Scientist: The target is a transglycosylase SLT domain-containing protein from Alicyclobacillaceae, possibly just one domain of it.

Target sequence: MLAGLIDLVFQPTFLQFVYPISYQPIIEREATLAKVDPNLVAAITRVESHFREDDISHAGAVGLMQLLPGTASWIAVQIGMPRPTALQLAQPSINIRLGSWYISYLLKMFHGRLPEAIAAYNAGPNRVSGWLQSNVWSGDEVSIEDIPVLETRHFVARVLYTYRLFHQLYT

Starting 79-residue minibinder: DDDFDDDDDESLRLFLRAARRRYRAAYRKRFELFEEFFKQVLKNNGNISEEERKFLEQMVKDFAEDLDDFDSDEEDLEQ

This is the structural model for those sequences.
């Protein structure tokens, strides 16, 4: 019964059903403006909120890309945008604009090294720089078990996996 | 002023918490079904390549982690 389904499971259209991208036009627009791969922004969004724009974490992270209001305000200043209210931050286009800029900023800070930038999105860039400088973590995917914070370890693994899948399915 | 802001924030947080719980239950069920489906595919397809097996194993792991996240968050919200 299930033995004959292996060809279906690897079909791109079936995998798109299992791993859909919501908000694709907004993600494509804002990621392109930030000069970051839309599939990376989509992967972060899936892992952070499962594409639920009304998601607020216990720590106060808001919306599709789970931005803390303080981080969002800092980003808004960097790009010359008014600081968003909490309700504005929950709006998809505002949230994805700020989040796309943030991952793009982190990629530049970590010299295009994707695992480090993804870790910094979750844990903050100062903490990740500390792990790298103290040799707690070498900064690559094969050593993610060395990341000291369990939440960040899972986040990096899940975003990298989802990003590669979206890159195969939606390119 | 603060009382009004606090009451509005509290009501919004309670509403969003209830909506999140409802959507999470629906997402949890979807992840359960996918996890079980792909576990059965792995069990019944021993002749797949190593690359295919690793891909499916990672999918099952990903859904299991989603379920663990939902269960942990639900316990926190229940408190």
């Amino acid at each position: 019964m299930l033995a004959g389904l292996i060809d279906l499971v690897f079909q791109p259209t079936f995998l798109q059903f299992v791993y859909p991208i919501s908000y694709q036009p907004i993600i494509e627009r804002e990621a392109t403006l930030a000069k970051v791969d839309p599939n990376l922004v989509a992967a972060i969004t899936r892992v952070e909120s499962h594409f639920r724009e009304d998601d607020i974490s216990h720590a106060g992270a808001v919306g599709l890309m789970q931005l803390l209001p303080g981080t969002a305000s800092w980003i808004a200043v960097q790009i010359g945008m008014p600081r968003p209210t909490a309700l504005q931050l929950a709006q998809p286009s505002i949230n994805i604009r700020l989040g796309s800029w943030y991952i793009s900023y982190l990629l530049k800070m970590f010299h295009g090294r994707l695992p480090e930038a993804i870790a910094a999105y979750n844990a903050g860039p100062n903490r990740v720089s500390g792990w790298l400088q103290s040799n707690v973590w070498s900064g690559d995917e094969v050593s993610i078990e060395d990341i000291p914070v369990l939440e960040t370890r899972h986040f990096v693994a899940r975003v990298l996996y989802t990003y590669r899948l979206f890159h195969q399915l939606y390119t | 002023d603060d009382d009004f802001d606090d009451d509005d924030d509290e009501s919004l947080r309670l509403f969003l918490r209830a909506a999140r719980r409802r959507y999470r239950a629906a997402y949890r069920k979807r992840f359960e079904l996918f996890e079980e489906f792909f576990k059965q595919v792995l069990k019944n397809n021993g002749n797949i390549s190593e690359e295919e097996r690793k891909f499916l194993e990672q999918m099952v792991k990903d859904f299991a982690e989603d379920l663990d996240d939902f269960d942990s968050d639900e316990e926190d919200l229940e408190q």

Where is the site?

Colleague: It spans a hydrophobic helical patch on the target, including V9, F10, F14 and V18, and a more polar region around R46, H50, R52 and R158. All structures and outcomes here are computed, with no experimental confirmation.

Scientist: The first trial changes the binder's F to W at position 34 and D to K at position 73. F34, in helix 1, touches target F17 and V18; D73, in helix 2, has no steady partner. What happens to affinity?

Colleague: Predicted affinity rises, making this the working design. W34 also reaches target F14, while K73 only grazes the target. The larger ring may cover more hydrophobic surface, though neither substitution is isolated.

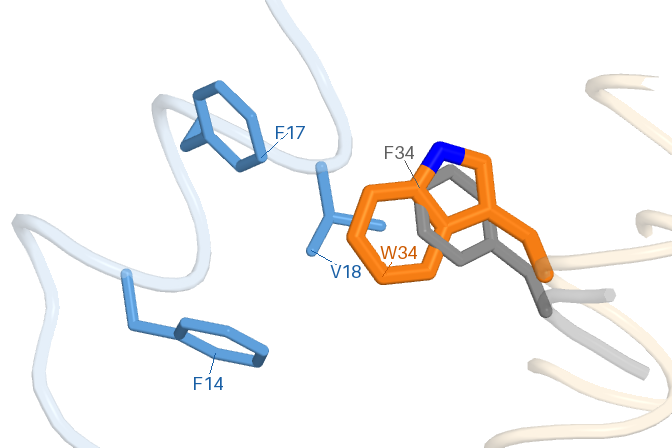
F to W at position 34 beside target F14, F17 and V18, with old side chains gray, new ones orange and target residues blue. Throughout, dashed lines are the polar contacts of just the one model drawn; some don't hold up in repeat predictions, and the text doesn't count them.

Scientist: Binder F31 rests on target H50. What would you expect from F to L at position 31?

Colleague: Roughly unchanged binding, so F31 stays. Leucine makes no steady contact, suggesting that this ring contributes little.

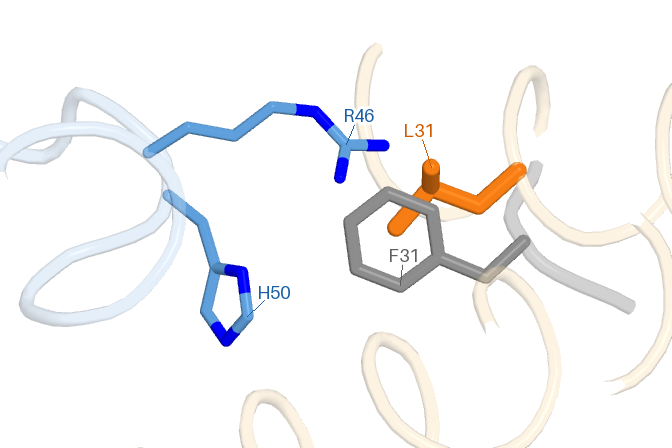
F to L at position 31, near target R46 and H50.

Scientist: In helix 2, M59 touches target L15 and Y19. Should M to K at position 59 bind worse than the working design?

Colleague: Yes, far worse in the prediction, with no reliable pose. Burying a charge against hydrophobic residues is probably costly.

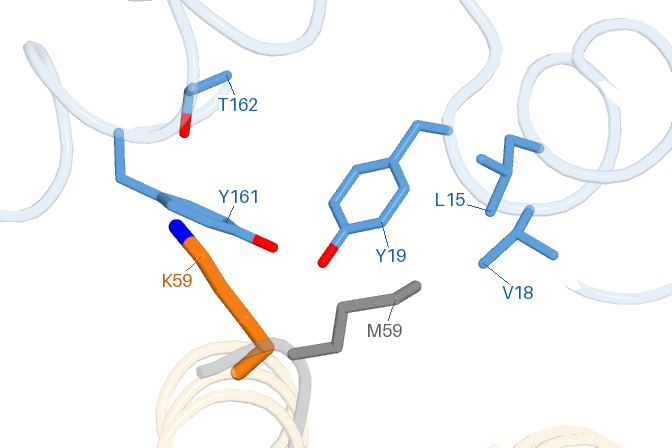
M to K at position 59, overlaid on the earlier pose, near target L15 and Y19.

Scientist: What about Y to D at position 27 with M to I at position 59? Y27 hydrogen-bonds to target H50's backbone and touches H50 and R52; M59 meets L15 and Y19.

Colleague: Predicted affinity rises, and both carry forward. D27 only brushes target R52, and I59 keeps just Y19. These reduced contacts don't explain the gain.

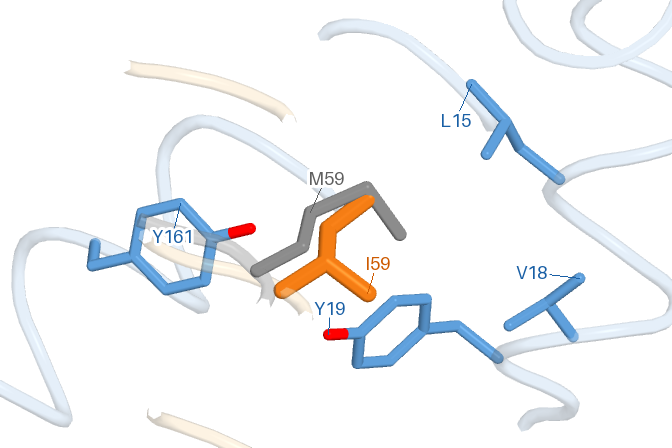
M to I at position 59, near target L15, V18 and Y19.

Scientist: F63 lies against target V18 and Y19, and F70 grazes R52. What would you expect from F to N at position 63 with F to Y at position 70?

Colleague: Likely weaker binding. Neither newcomer holds a contact, and binder D62 loses its salt bridges to target R46 and R158. Lost hydrophobic packing at 63 may contribute.

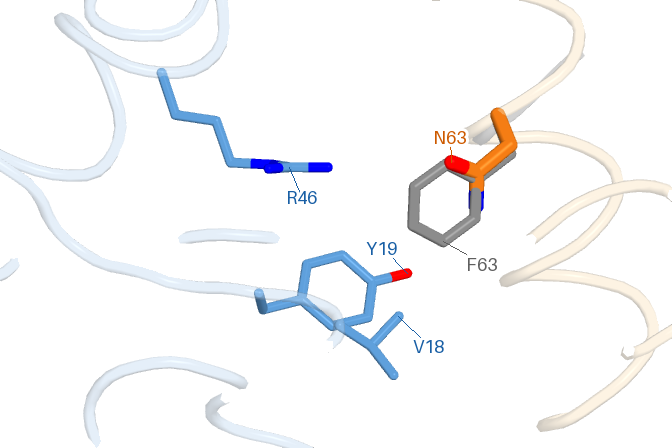
F to N at position 63, near target V18, Y19 and R46.

Scientist: I59 sits against target Y19. Should I to L at position 59 bind worse?

Colleague: Yes, it is modelled to bind worse. Leucine still touches Y19, so the contacts don't explain it; isoleucine's shape may simply fit better.

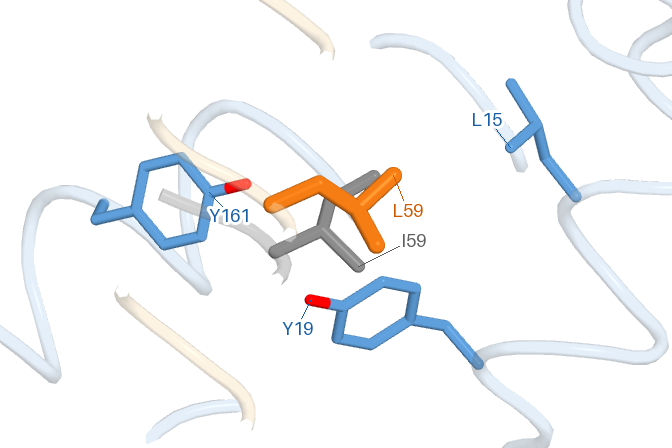
I to L at position 59, near target L15, Y19 and Y161.

Scientist: F38 covers target V9 and V18, and E52 touches F10. What does F to R at position 38 with E to T at position 52 do?

Colleague: It lowers predicted affinity sharply, leaving the pose uncertain. Arginine probably suits those valines poorly, although the threonine may share responsibility.

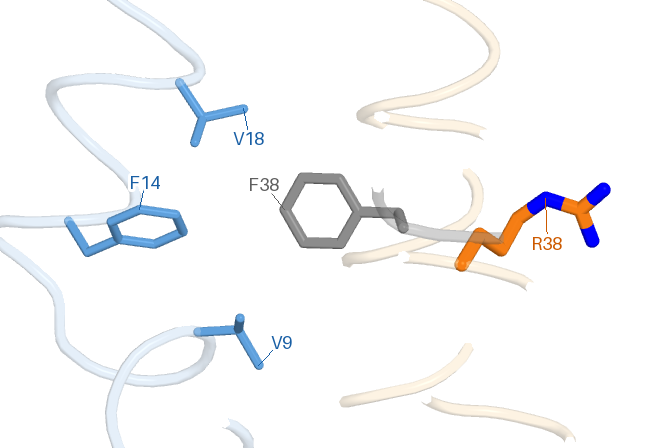
F to R at position 38, overlaid on the earlier pose, near target V9, F14 and V18.

Scientist: L56 also touches target F10. What would you expect from L to Y at position 56?

Colleague: Probably weaker binding. Tyrosine keeps F10 and adds V9, but binder V41 and I48 lose target V9 and I6. Its bulk may displace its neighbours.

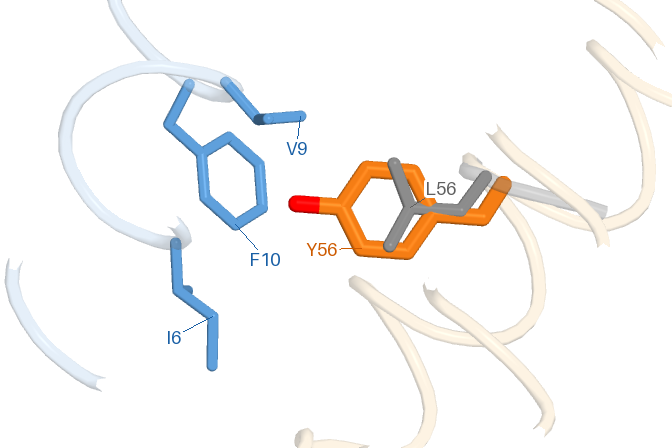
L to Y at position 56, near target I6, V9 and F10.

Scientist: Back to F63, against target V18 and Y19. Should F to Y at position 63 bind worse?

Colleague: Yes, the prediction is worse. Tyrosine hydrogen-bonds to V18's backbone but gives up the packing. The hydroxyl may pull the ring out of place.

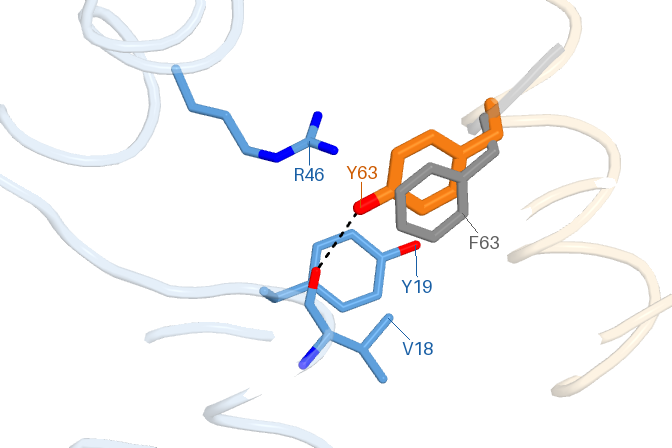
F to Y at position 63, near target V18, Y19 and R46.

Scientist: Y23, in helix 1, has no steady target contact. What does Y to G at position 23 do?

Colleague: It raises predicted affinity and joins the working design. The backbones of binder G23 and R20 hydrogen-bond to target R52, and binder R24 forms a salt bridge with target D55. Removing the ring plausibly lets this loop approach.

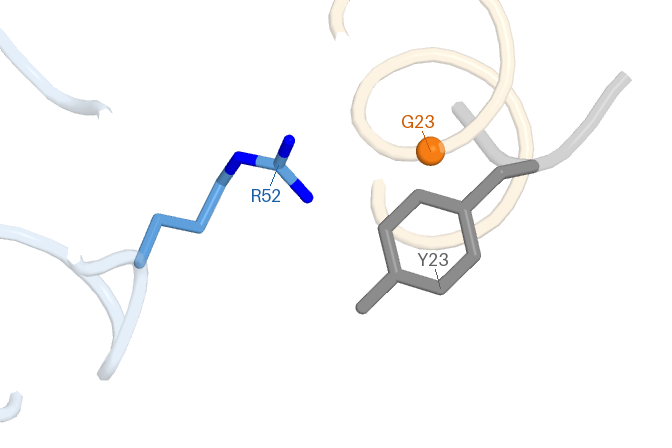
Y to G at position 23, beside target R52.

Scientist: What would you expect from F to L at position 63 with E to D at position 65? F63 touches target V18 and Y19; E65 forms a salt bridge with R158.

Colleague: Expect about the same binding, so neither is kept. L63 skims target Y19 and R46, and D65 touches R158 without the bridge. Preserving hydrophobicity and charge may suffice here.

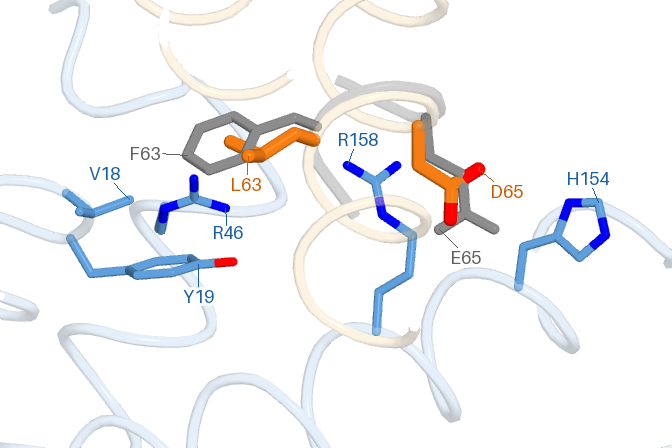
F to L at position 63 and E to D at position 65, near target Y19, R46 and R158.

Scientist: Should L to R at position 56 with F to R at position 63 bind worse? L56 meets target F10; F63 meets V18 and Y19.

Colleague: Yes, much worse, as modelled. R56 keeps F10 and gains a salt bridge with target D7, while R63 keeps Y19 but approaches target R46. Repulsion and charge on hydrophobic surfaces probably outweigh the new bridge.

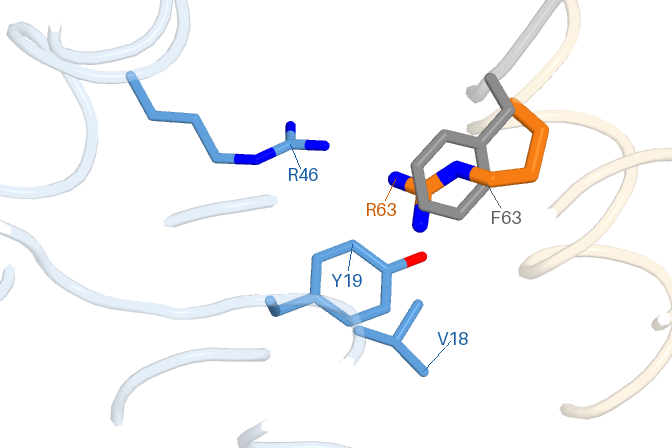
F to R at position 63, near target V18, Y19 and R46.

Scientist: D62 and D66 both form salt bridges with target R46 and R158. D62 also hydrogen-bonds to Y19 and touches Y161; D66 hydrogen-bonds to H50. What does D to Q at position 62 with D to Y at position 66 do?

Colleague: Predicted affinity falls steeply, and no dependable pose emerges. The target's arginines probably need negative partners, which neither replacement supplies.

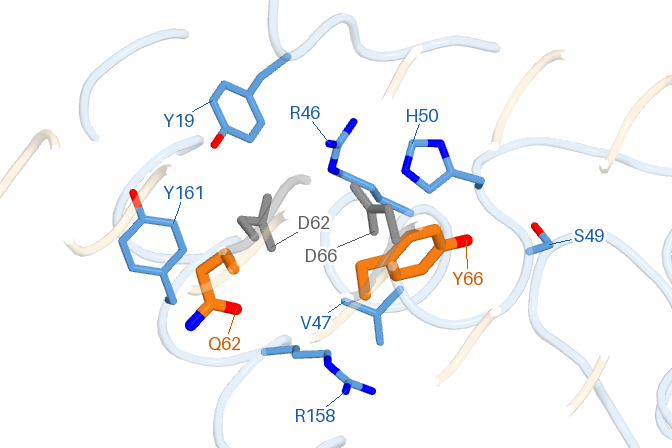
D to Q at position 62 and D to Y at position 66, near target R46, H50 and R158.

Scientist: D62 has those same partners, and E65 pairs with target R158. What would you expect from D to I at position 62 with E to K at position 65?

Colleague: Likely far weaker binding. I62 retains only target Y161, and K65 touches R158 without a salt bridge. Again, removing acids from a positive patch seems costly.

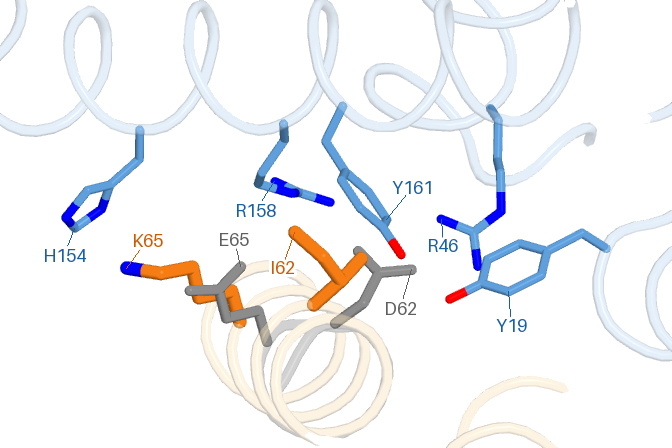
D to I at position 62 and E to K at position 65, near target R46, R158 and Y161.

Scientist: W34 covers target F14, F17 and V18; F38 covers V9 and V18. Should W to P at position 34 with F to W at position 38 bind worse?

Colleague: Yes, far worse by prediction, and the placement is uncertain. Proline removes a large ring and may distort helix 1, while tryptophan could crowd position 38.

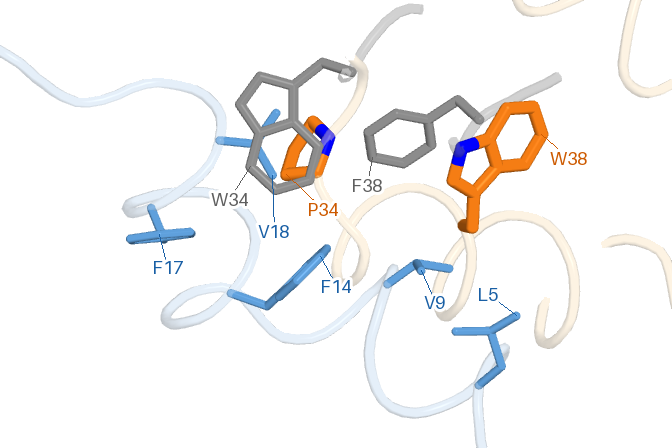
W to P at position 34 and F to W at position 38, overlaid on the earlier pose, near target V9, F14 and V18.

Scientist: R24 pairs with target D55 but lies against the like-charged R52. What does R to Y at position 24 do?

Colleague: It raises predicted affinity and is carried forward. Tyrosine lies against R52 and hydrogen-bonds to D55, apparently keeping both partners without the repulsion.

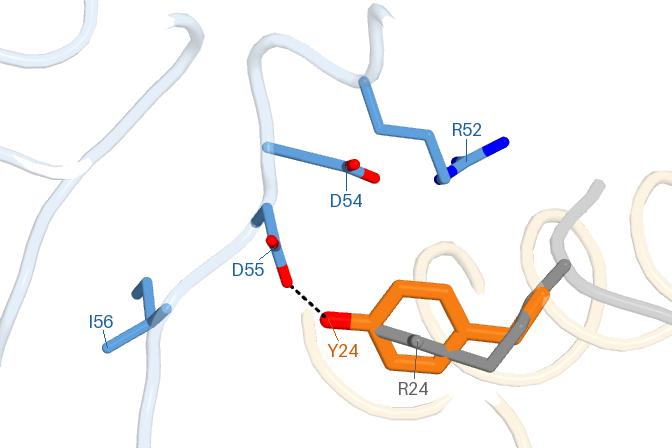
R to Y at position 24, near target R52 and D55.

Scientist: A19, in helix 1, has no steady target partner. What would you expect from A to K at position 19?

Colleague: Expect essentially unchanged binding, so alanine stays. Lysine only brushes target R52, probably too peripheral to matter.

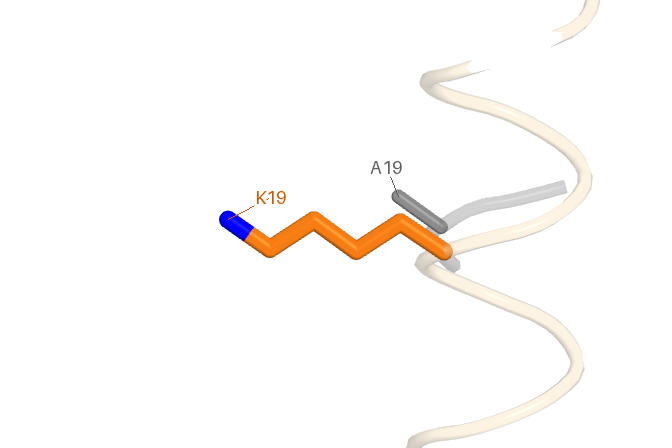
A to K at position 19, with no target residue close enough to draw.

Scientist: D27 now forms a salt bridge with target R52, and F38 covers V9 and V18. Should D to A at position 27 with F to N at position 38 bind worse?

Colleague: Yes, predicted binding is much worse, with no trustworthy pose. Losing the charge pair, the hydrophobic cover or both could explain it.

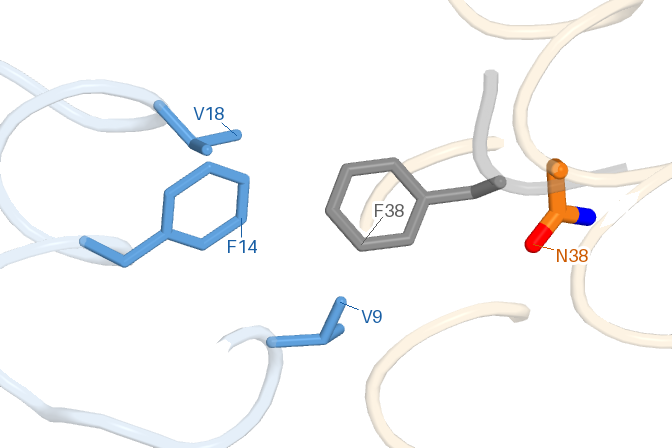
F to N at position 38, overlaid on the earlier pose, near target V9, F14 and V18.

Scientist: Which design comes out best overall?

Colleague: The one carrying G23, Y24, D27, W34, I59 and K73. It is predicted to bind far better than the start, with a confidently modelled interface.

Final sequence: DDDFDDDDDESLRLFLRAARRRGYAADRKRFELWEEFFKQVLKNNGNISEEERKFLEQIVKDFAEDLDDFDSKEEDLEQ

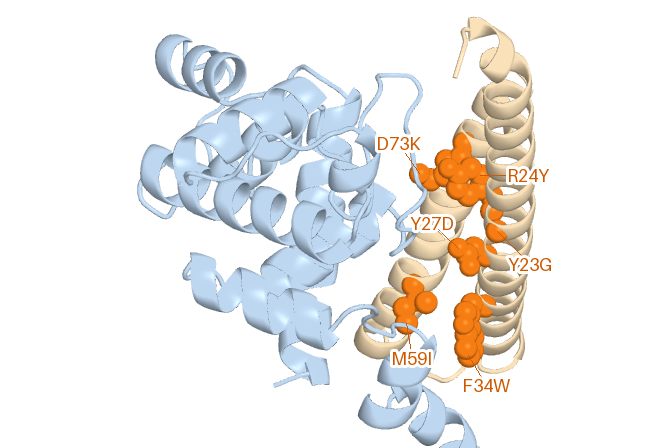
The final complex, target pale blue and binder pale orange, with side chains that differ from the start as orange spheres.

Scientist: So what does this target want from a binder?

Colleague: The predictions favor hydrophobic cover and matched charges. Binder W34 and F38 cover the target's V9, F14, F17 and V18, L56 meets F10, and I59 and F63 meet Y19. Acids at 62, 65 and 66 face target R46 and R158, while G23, Y24 and D27 accommodate target R52. The evidence for 27, 34, 38 and the acids comes only from paired substitutions.

The predictions disfavor charged or polar replacements at 38, 56, 59 and 63, proline at 34, and stripping acids from the arginine patch. Shape matters too: isoleucine is favored over leucine at 59, and tyrosine's extra bulk at 56 appears to disturb neighbouring contacts.